Side-chain swaps in an antibody against the Tma64 PUA domain

The target was the PUA domain of translation machinery-associated protein 64 from Saccharomyces cerevisiae: LPIVLTHGFVIEEHLFNGANLMISGSIPPFDPRCKIGTLCGIASKQAPETVLAIGIVELDLPSFDKVIGETGVAVKIIHHFN

The starting binder was an antibody Fv: VH: EVQLVQSGAEVKKPGESLKISCKGSGYKFTHSAIGWVRQMPGKGLEWMGIILPIDGRTRYSPSFQGQVTISADKSITTAYLQWSSLKASDTAMYYCAREVYTRNKVIQHWGQGTLVTVSS VL: DIVMTQTPLSSPVTLGQPASISCRSSQSLLRSDGRNYLYWLQQRPGQPPRLLIYEASKRASGVPDRFSGSGAGTDFTLKISRVEAEDVGVYYCMQNVRPPKTFGGGTKVEIK

In silico complex, binder last:
Amino acid sequence: LPIVLTHGFVIEEHLFNGANLMISGSIPPFDPRCKIGTLCGIASKQAPETVLAIGIVELDLPSFDKVIGETGVAVKIIHHFN
Amino acid sequence: EVQLVQSGAEVKKPGESLKISCKGSGYKFTHSAIGWVRQMPGKGLEWMGIILPIDGRTRYSPSFQGQVTISADKSITTAYLQWSSLKASDTAMYYCAREVYTRNKVIQHWGQGTLVTVSS
Amino acid sequence: DIVMTQTPLSSPVTLGQPASISCRSSQSLLRSDGRNYLYWLQQRPGQPPRLLIYEASKRASGVPDRFSGSGAGTDFTLKISRVEAEDVGVYYCMQNVRPPKTFGGGTKVEIK
């Protein structure tokens, strides 16, 4: 299962409240498997081994070398482990 | 309430350096990005770049890359826009704006603007 | 960079009458998530810009319902159903689908 990293506050304050993961809140580099439609786990950068949410990739994440200043839903969240 | 308060107006000569500021309050400063927008007298809006205060990463519009420096000091919740050598063409109003990571509702909160006048 | 073209440049309007502003982009603003990354800003005289519309058609908090946005892809419209005196100012479209963010040239709405 490929993992997409983000900041802990994004998970706790936004994803656990039903929001999707925006590209600008995600942390590259991205797993090459993270193409549109791929099932992925979400973890914080500080604890990358702990999957806290699961979702479907909605942007071709490997095509992004930078995320700051980008917009769009990176991952549609289908389940979170709150 | 969210507020972005910018430093006061500046009158400068070509070749001088300048650093203007944008202080954020009413939110967790490291949980949002700060963008900078230029408006030349009588003209429209131009996006200059953005900083993410949590880790200091920046992204510049190609038109402004190498022309300005965007920085932040998270200990005092302040973002900066800086020139090493001003030109008369830098005369403009400069706005900072807050962006929230989890929404497409960007540029929702704006500073009041800082007028920079560069003339000999 | 994505070029944003606004028309008209100036829109003098009688109070109570509608106004319509067009914005065209050089590339599609629609992403695979089904959203159009088109924004409308209002700048009243002497004030900073204010967000009116995001995602082409969604009103920002506190924006009256006389403002509506429509369109998709490369063609977008902002409408003011009944112009009020407080609506005087310059309106900008902005794309945020791909950095750098780019703005239209602005449309000045004024009372005639």
């Amino acid at each position: 299962l490929p993992i997409v990293l983000t900041h802990g506050f994004v998970i706790e304050e936004h994803l656990f409240n039903g929001a999707n993961l925006m590209i600008s809140g995600s942390i590259p580099p991205f797993d090459p498997r993270c193409k549109i439609g791929t099932l992925c786990g979400i973890a914080s950068k500080q604890a990358p081994e702990t999957v806290l949410a699961i979702g479907i990739v909605e942007l071709d994440l490997p095509s992004f070398d930078k995320v700051i200043g980008e917009t769009g839903v990176a991952v549609k969240i289908i389940h979170h482990f709150n | 309430e969210v507020q972005l308060v910018q430093s006061g107006a500046e009158v400068k000569k070509p070749g001088e350096s300048l650093k203007i500021s944008c202080k954020g309050s009413g939110y967790k400063f490291t949980h949002s990005a700060i963008g900078w927008v230029r408006q030349m007298p009588g003209k429209g809006l131009e996006w200059m770049g953005i900083i993410l205060p949590i880790d200091g990463r920046t992204r510049y519009s190609p038109s402004f890359q190498g022309q300005v420096t965007i920085s932040a000091d998270k200990s005092i919740t302040t973002a900066y826009l800086q020139w090493s050598s001003l030109k008369a063409s830098d005369t403009a109003m400069y706005y900072c704006a807050r962006e929230v990571y989890t929404r497409n509702k960007v540029i929702q909160h704006w500073g009041q603007g800082t007028l920079v006048t560069v003339s000999s | 960079d994505i070029v944003m073209t606004q028309t008209p440049l100036s829109s003098p309007v009688t109070l109570g009458q509608p106004a319509s502003i067009s914005c065209r982009s050089s590339q599609s603003l629609l992403r695979s998530d089904g959203r159009n990354y088109l924004y409308w800003l209002q700048q009243r005289p002497g004030q900073p810009p204010r967000l009116l519309i995001y995602e082409a058609s969604k009103r920002a908090s506190g924006v009256p319902d006389r403002f509506s946005g429509s369109g998709a892809g490369t063609d977008f419209t902002l409408k003011i159903s009944r112009v009020e005196a407080e609506d005087v100012g310059v309106y900008y479209c902005m794309q945020n689908v791909r950095p750098p963010k780019t703005f239209g040239g602005g449309t000045k709405v004024e009372i005639k």

Numbering is sequential along each chain. The target site combined helical residues, including F9, E13, H14 and S24, with loops around M22, E58 and K66 to V73. All structures, and the direction of each binding change, were predicted by computation and never confirmed by measurement.

Round 1 combined heavy-chain R103E, N104S and K105N with light-chain R98F, and computed binding went up. In CDR-H3, heavy-chain K105 had lacked a steady partner, whereas asparagine hydrogen-bonded to target S24. Heavy-chain E103 also gained a hydrogen bond, to target N20. This round could not divide the credit, and all four swaps were carried forward.

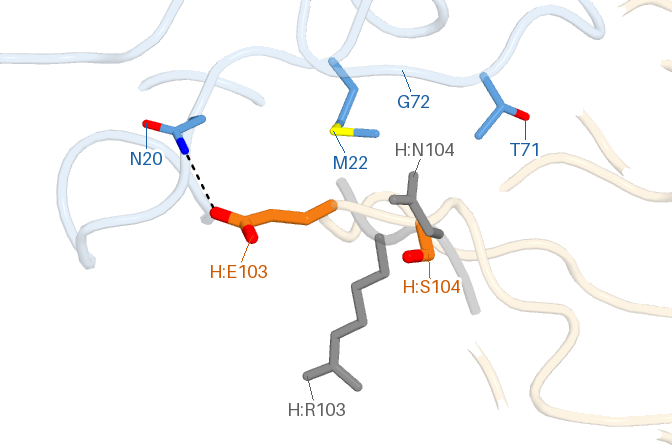
Heavy-chain R103E and N104S, with old side chains gray, new ones orange, and target N20, M22, T71 and G72 blue. Throughout, dashed lines are the polar contacts of just the one model drawn; the description keeps to bonds found in a majority of the models.

Round 2 tried heavy-chain K28L, H31Q and N105D with light-chain S32M. The predicted effect was negative. Heavy-chain positions 31 and 105 lost their hydrogen bonds to target E13 and S24, and the light-chain methionine traded a bond to the target E58 backbone for packing against I36. Any of these polar losses could have mattered.

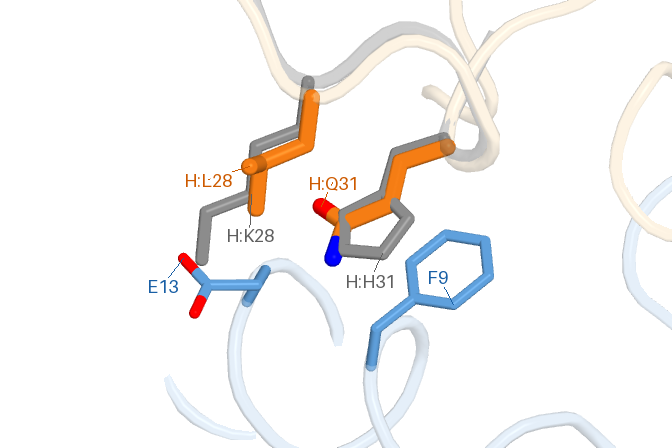
Heavy-chain H31Q and K28L with target F9 and E13.

With heavy-chain K28W, R59D and S104W plus light-chain F98H in round 3, computed binding fell sharply. Heavy-chain R59 had bonded to the target I68 backbone and formed a salt bridge with E70. Aspartate paired with target K66 instead, probably a poor exchange, though the other swaps may have contributed.

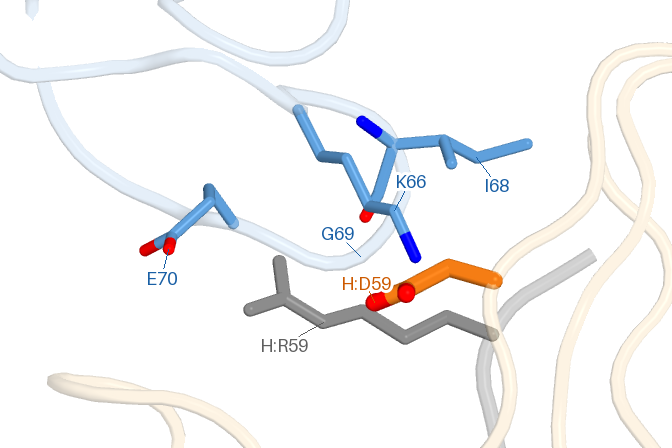
Heavy-chain R59D with target K66, I68, G69 and E70.

Round 4 introduced heavy-chain H31Y, T102M and N105S with light-chain D33K, and computed binding went down. The methionine packed broadly against target V10, H14, L21, M22 and G25, but hydrogen bonds to target E13, S24 and V73 disappeared. The added nonpolar contact apparently could not compensate.

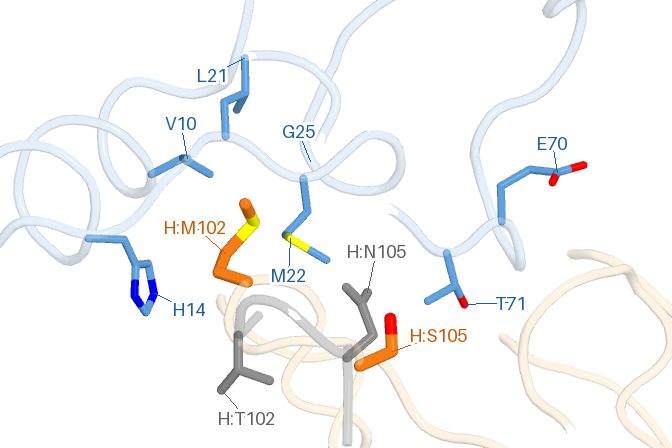
Heavy-chain T102M and N105S with target V10, H14, M22 and T71.

Round 5 restored an asparagine through heavy-chain S104N, with a positive predicted effect. Both side chains only grazed target M22, so the benefit may have been indirect: neighboring heavy-chain T102 and N105 now rested against target F9 and T71, respectively. This became the best design so far.

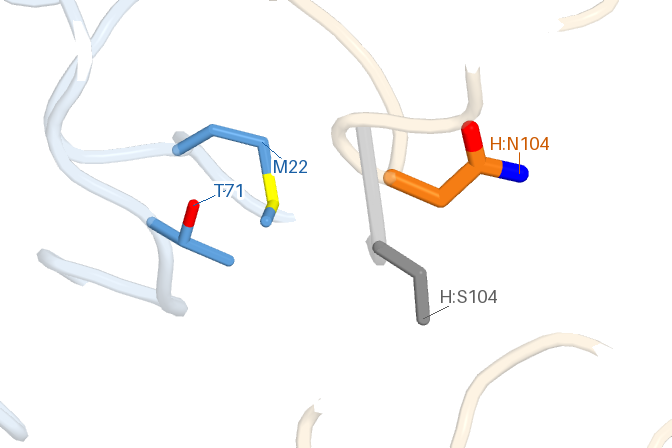
Heavy-chain S104N with target M22 and T71.

Pairing heavy-chain N105K with light-chain S32M in round 6 lowered computed binding. The lysine gave up the hydrogen bond to target S24 and the contact with T71, while the methionine again lost the bond to the target E58 backbone.

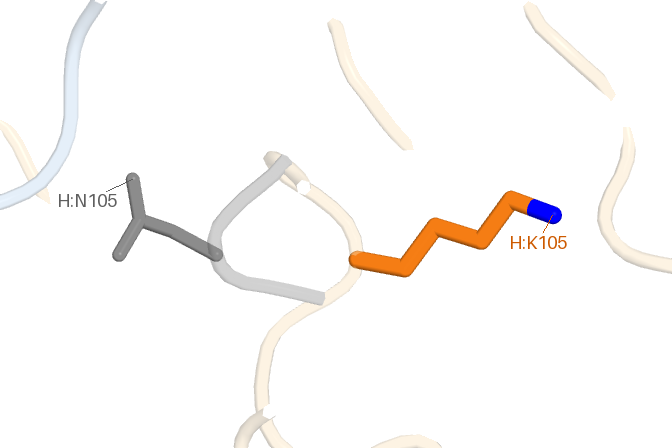
Heavy-chain N105K, with the old binder laid onto the new pose.

Round 7 made only light-chain D33R, and the predicted effect was negative. Aspartate had lain against target V73 and hydrogen-bonded to its backbone, whereas arginine contacted target E58. A short hydrogen-bond acceptor seemed to suit this spot better than a long cation, despite the nearby acid.

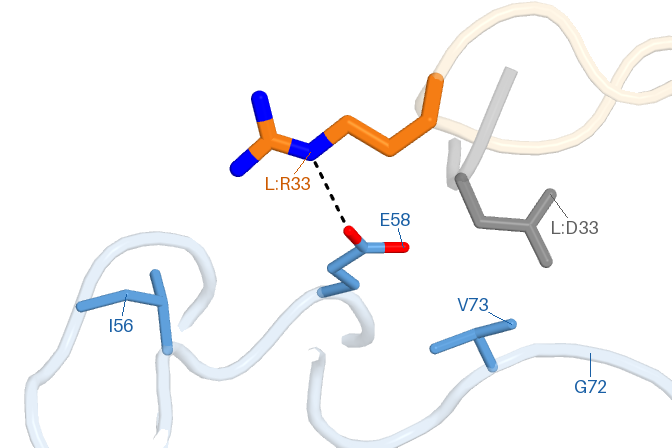
Light-chain D33R with target I56, E58, G72 and V73.

In round 8, heavy-chain Y101T and N105S sent computed binding down. Threonine kept the backbone hydrogen bond to target S24 but lost the ring's packing on S24 and G25. The new serine, perhaps too short, did not reproduce asparagine's bond to target S24.

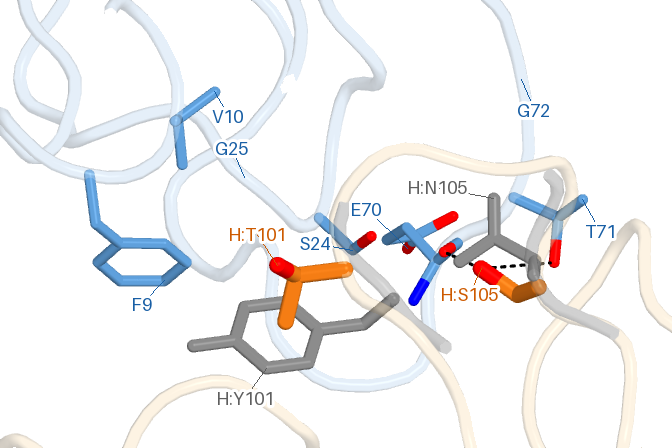
Heavy-chain Y101T and N105S with target F9, S24, G25 and T71.

Round 9 brought heavy-chain I54Y, T58S, Y101F and N105K together, for a negative predicted effect. The first two swaps left their contacts much as before. Phenylalanine preserved the ring packing, but neither it nor the lysine hydrogen-bonded to target S24, a plausible source of the decline.

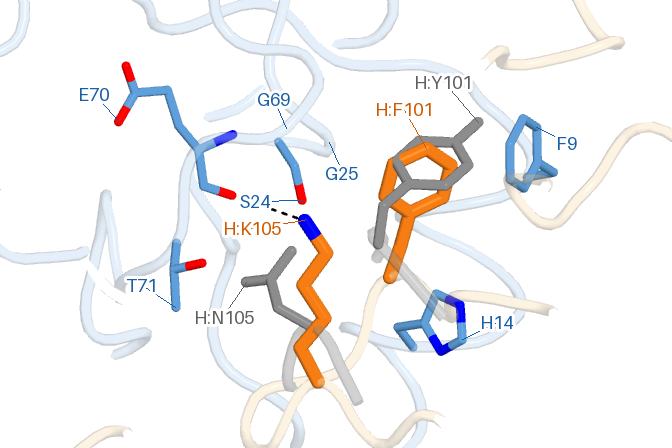
Heavy-chain Y101F and N105K with target F9, H14, S24 and G25.

Round 10 tested heavy-chain I51A and E103A with light-chain R31E and S32D. Computed binding dropped. Light-chain R31 had made a salt bridge with target E70 and a hydrogen bond to the T71 backbone. Both vanished, as did the bond from light-chain S32 to target E58 and the packing of heavy-chain E103 on target H14. New acids probably fitted poorly near those target glutamates.

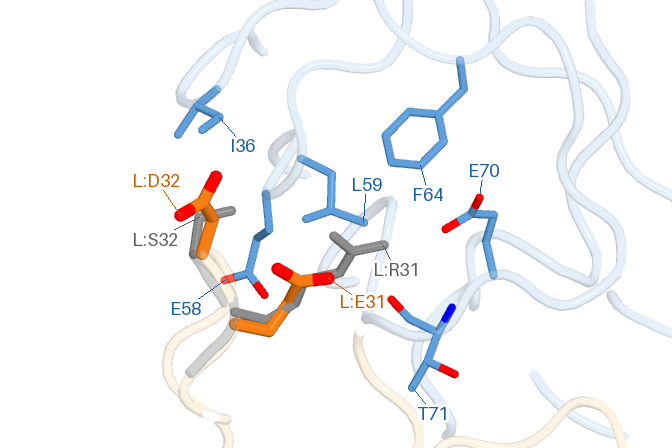
Light-chain R31E and S32D with target E58, L59, E70 and T71.

For heavy-chain Y101S with light-chain R31Q in round 11, the predicted effect was negative. The small serine held none of the tyrosine's contacts. Glutamine still bonded to the target T71 backbone but, being neutral, could not form the salt bridge with E70.

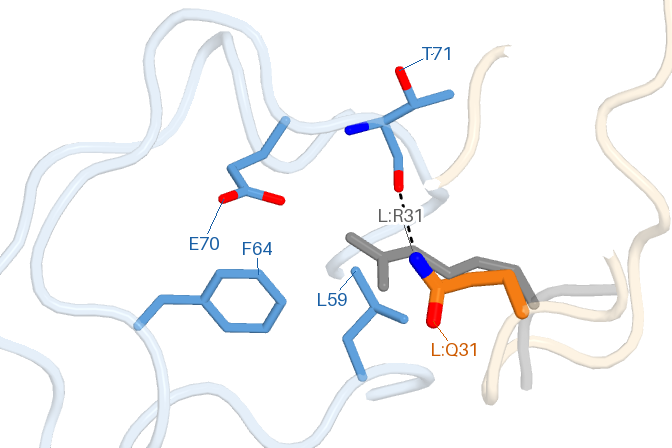
Light-chain R31Q with target L59, F64, E70 and T71.

Round 12 combined heavy-chain H31Y and N105T with light-chain S32Q and N96H, and computed binding went down steeply. Light-chain N96 had hydrogen-bonded to target T71 through both backbone and side chain, whereas histidine merely leaned on it. Bonds to target S24 and E58 went too, apparently outweighing the tyrosine's added contact with target E13.

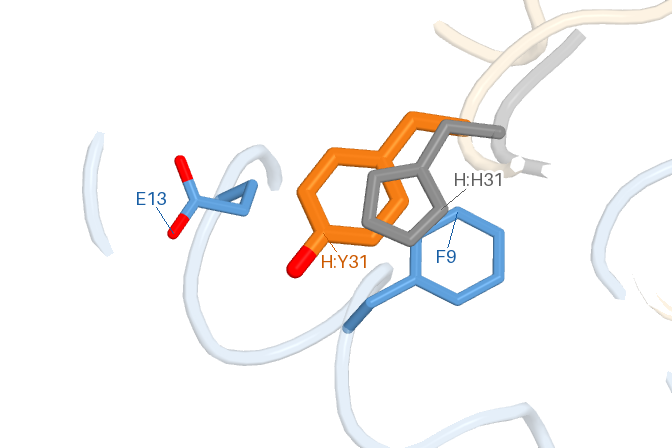
Heavy-chain H31Y with target F9 and E13.

Heavy-chain N105K stood alone in round 13, and its predicted effect was strongly negative. Lysine found no lasting partner where asparagine had engaged target S24 and T71. This suggested that the compact amide explained much of the gain in round 1. The contacts did not show why the same swap cost less in rounds 6 and 9.

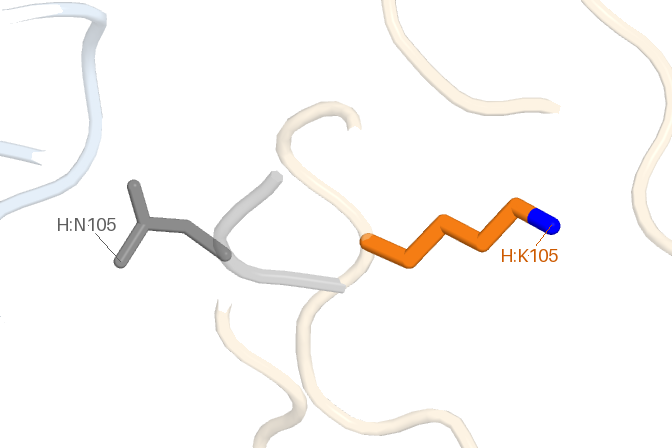
Heavy-chain N105K, with the old binder superimposed on the new pose.

Round 14 paired heavy-chain T30A with E103R, and computed binding rose. The old residues had brushed target F9 and packed on H14, respectively, while neither replacement made steady contact, so their own contacts did not explain the gain. Elsewhere, heavy-chain D55 gained a hydrogen bond to target H7, and heavy-chain Y101 shifted from target S24 toward V10, H14 and M22. That rearrangement may have helped. Both swaps entered the best design so far.

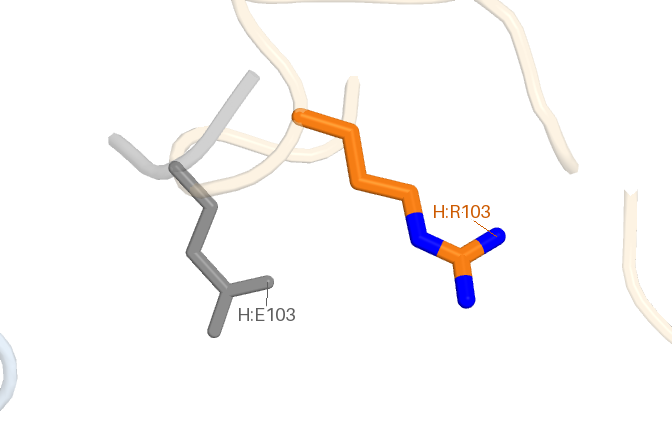
Heavy-chain E103R, with the old binder laid onto the new pose.

In round 15, heavy-chain H31V and N104L had a large negative predicted effect. Valine kept histidine's contact with target F9 but lost its packing and hydrogen bond with E13. Leucine touched target M22 as asparagine had, and heavy-chain D55 let go of target H7. Lost polar contacts were a likely cause, though neither swap was tested alone.

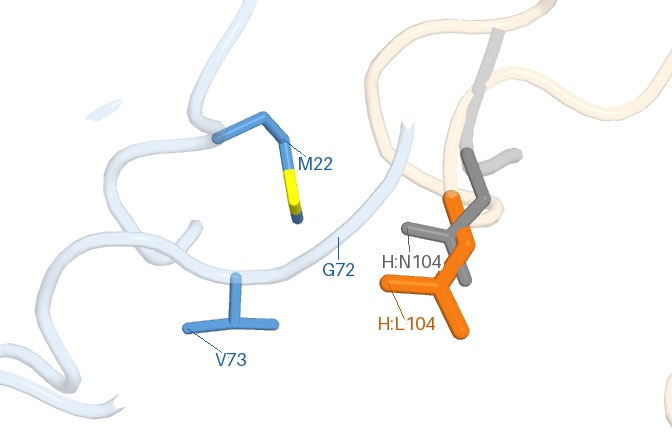
Heavy-chain N104L with target M22, G72 and V73.

Round 16 tried heavy-chain Y101I by itself, and computed binding went down. Tyrosine had lain against target V10, H14 and M22 while hydrogen-bonding to the N20 and M22 backbones. Isoleucine engaged target S24 instead. With neither ring nor hydroxyl, it presumably could not do both of tyrosine's jobs.

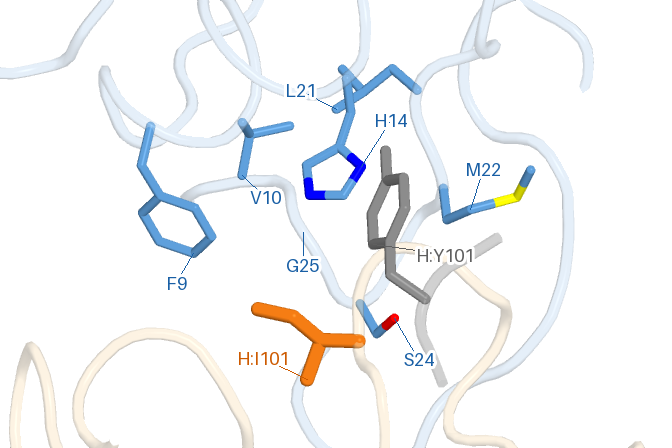
Heavy-chain Y101I with target V10, H14, M22 and S24.

Round 17 joined heavy-chain Y101H and N104S to light-chain D33Y and R35Y. The predicted effect was negative. Histidine settled by target F9, S24 and G25 without tyrosine's backbone partners, and serine loosened the contact with target M22. Light-chain Y33 added packing on target E58, V73 and K76, evidently too little to compensate, while light-chain Y35 made no steady contact.

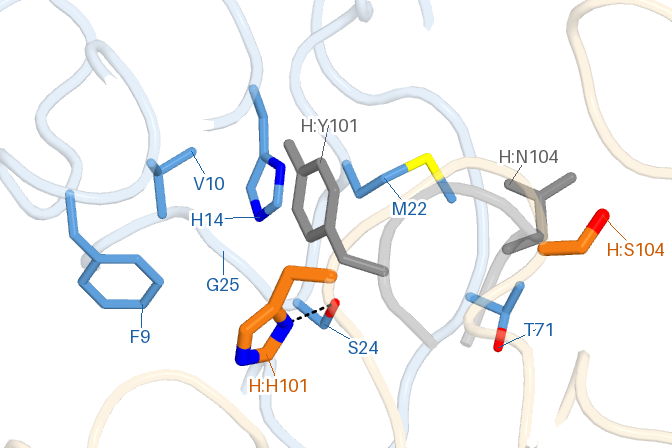
Heavy-chain Y101H and N104S with target F9, H14, M22 and S24.

The best design overall came from round 14: VH: EVQLVQSGAEVKKPGESLKISCKGSGYKFAHSAIGWVRQMPGKGLEWMGIILPIDGRTRYSPSFQGQVTISADKSITTAYLQWSSLKASDTAMYYCAREVYTRNNVIQHWGQGTLVTVSS VL: DIVMTQTPLSSPVTLGQPASISCRSSQSLLRSDGRNYLYWLQQRPGQPPRLLIYEASKRASGVPDRFSGSGAGTDFTLKISRVEAEDVGVYYCMQNVFPPKTFGGGTKVEIK

It differed from the start by heavy-chain T30A and K105N and light-chain R98F, of which only the asparagine was checked in isolation. Its computed binding was far better than the start's, and its interface was predicted with confidence.

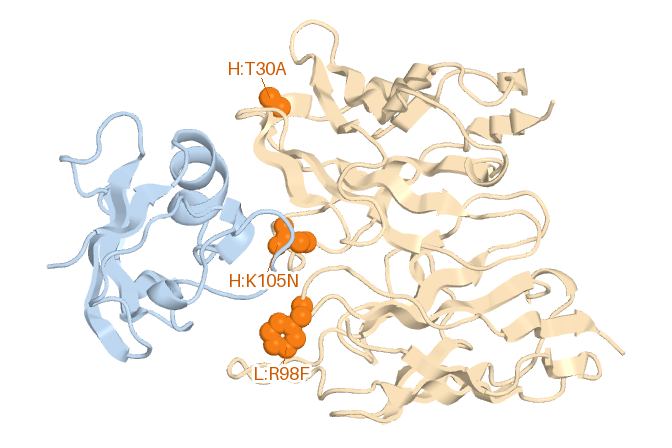
The whole final complex, target pale blue and binder pale orange, with side chains that differ from the start as orange spheres.

The predictions most clearly favored asparagine at heavy-chain 105, bonding to target S24, and tyrosine at heavy-chain 101, combining ring packing with bonds to the target backbone. Single swaps also favored asparagine over serine at heavy-chain 104, beside target M22, and aspartate over arginine at light-chain 33, near target V73. Grouped swaps gave softer support to heavy-chain H31 against target F9 and E13, arginines at heavy-chain 59 and light-chain 31 near target E70, and light-chain N96 against target T71. The predictions argued against lysine at heavy-chain 105, smaller residues at heavy-chain 101, acids facing target E70, and extra packing bought at the cost of hydrogen bonds.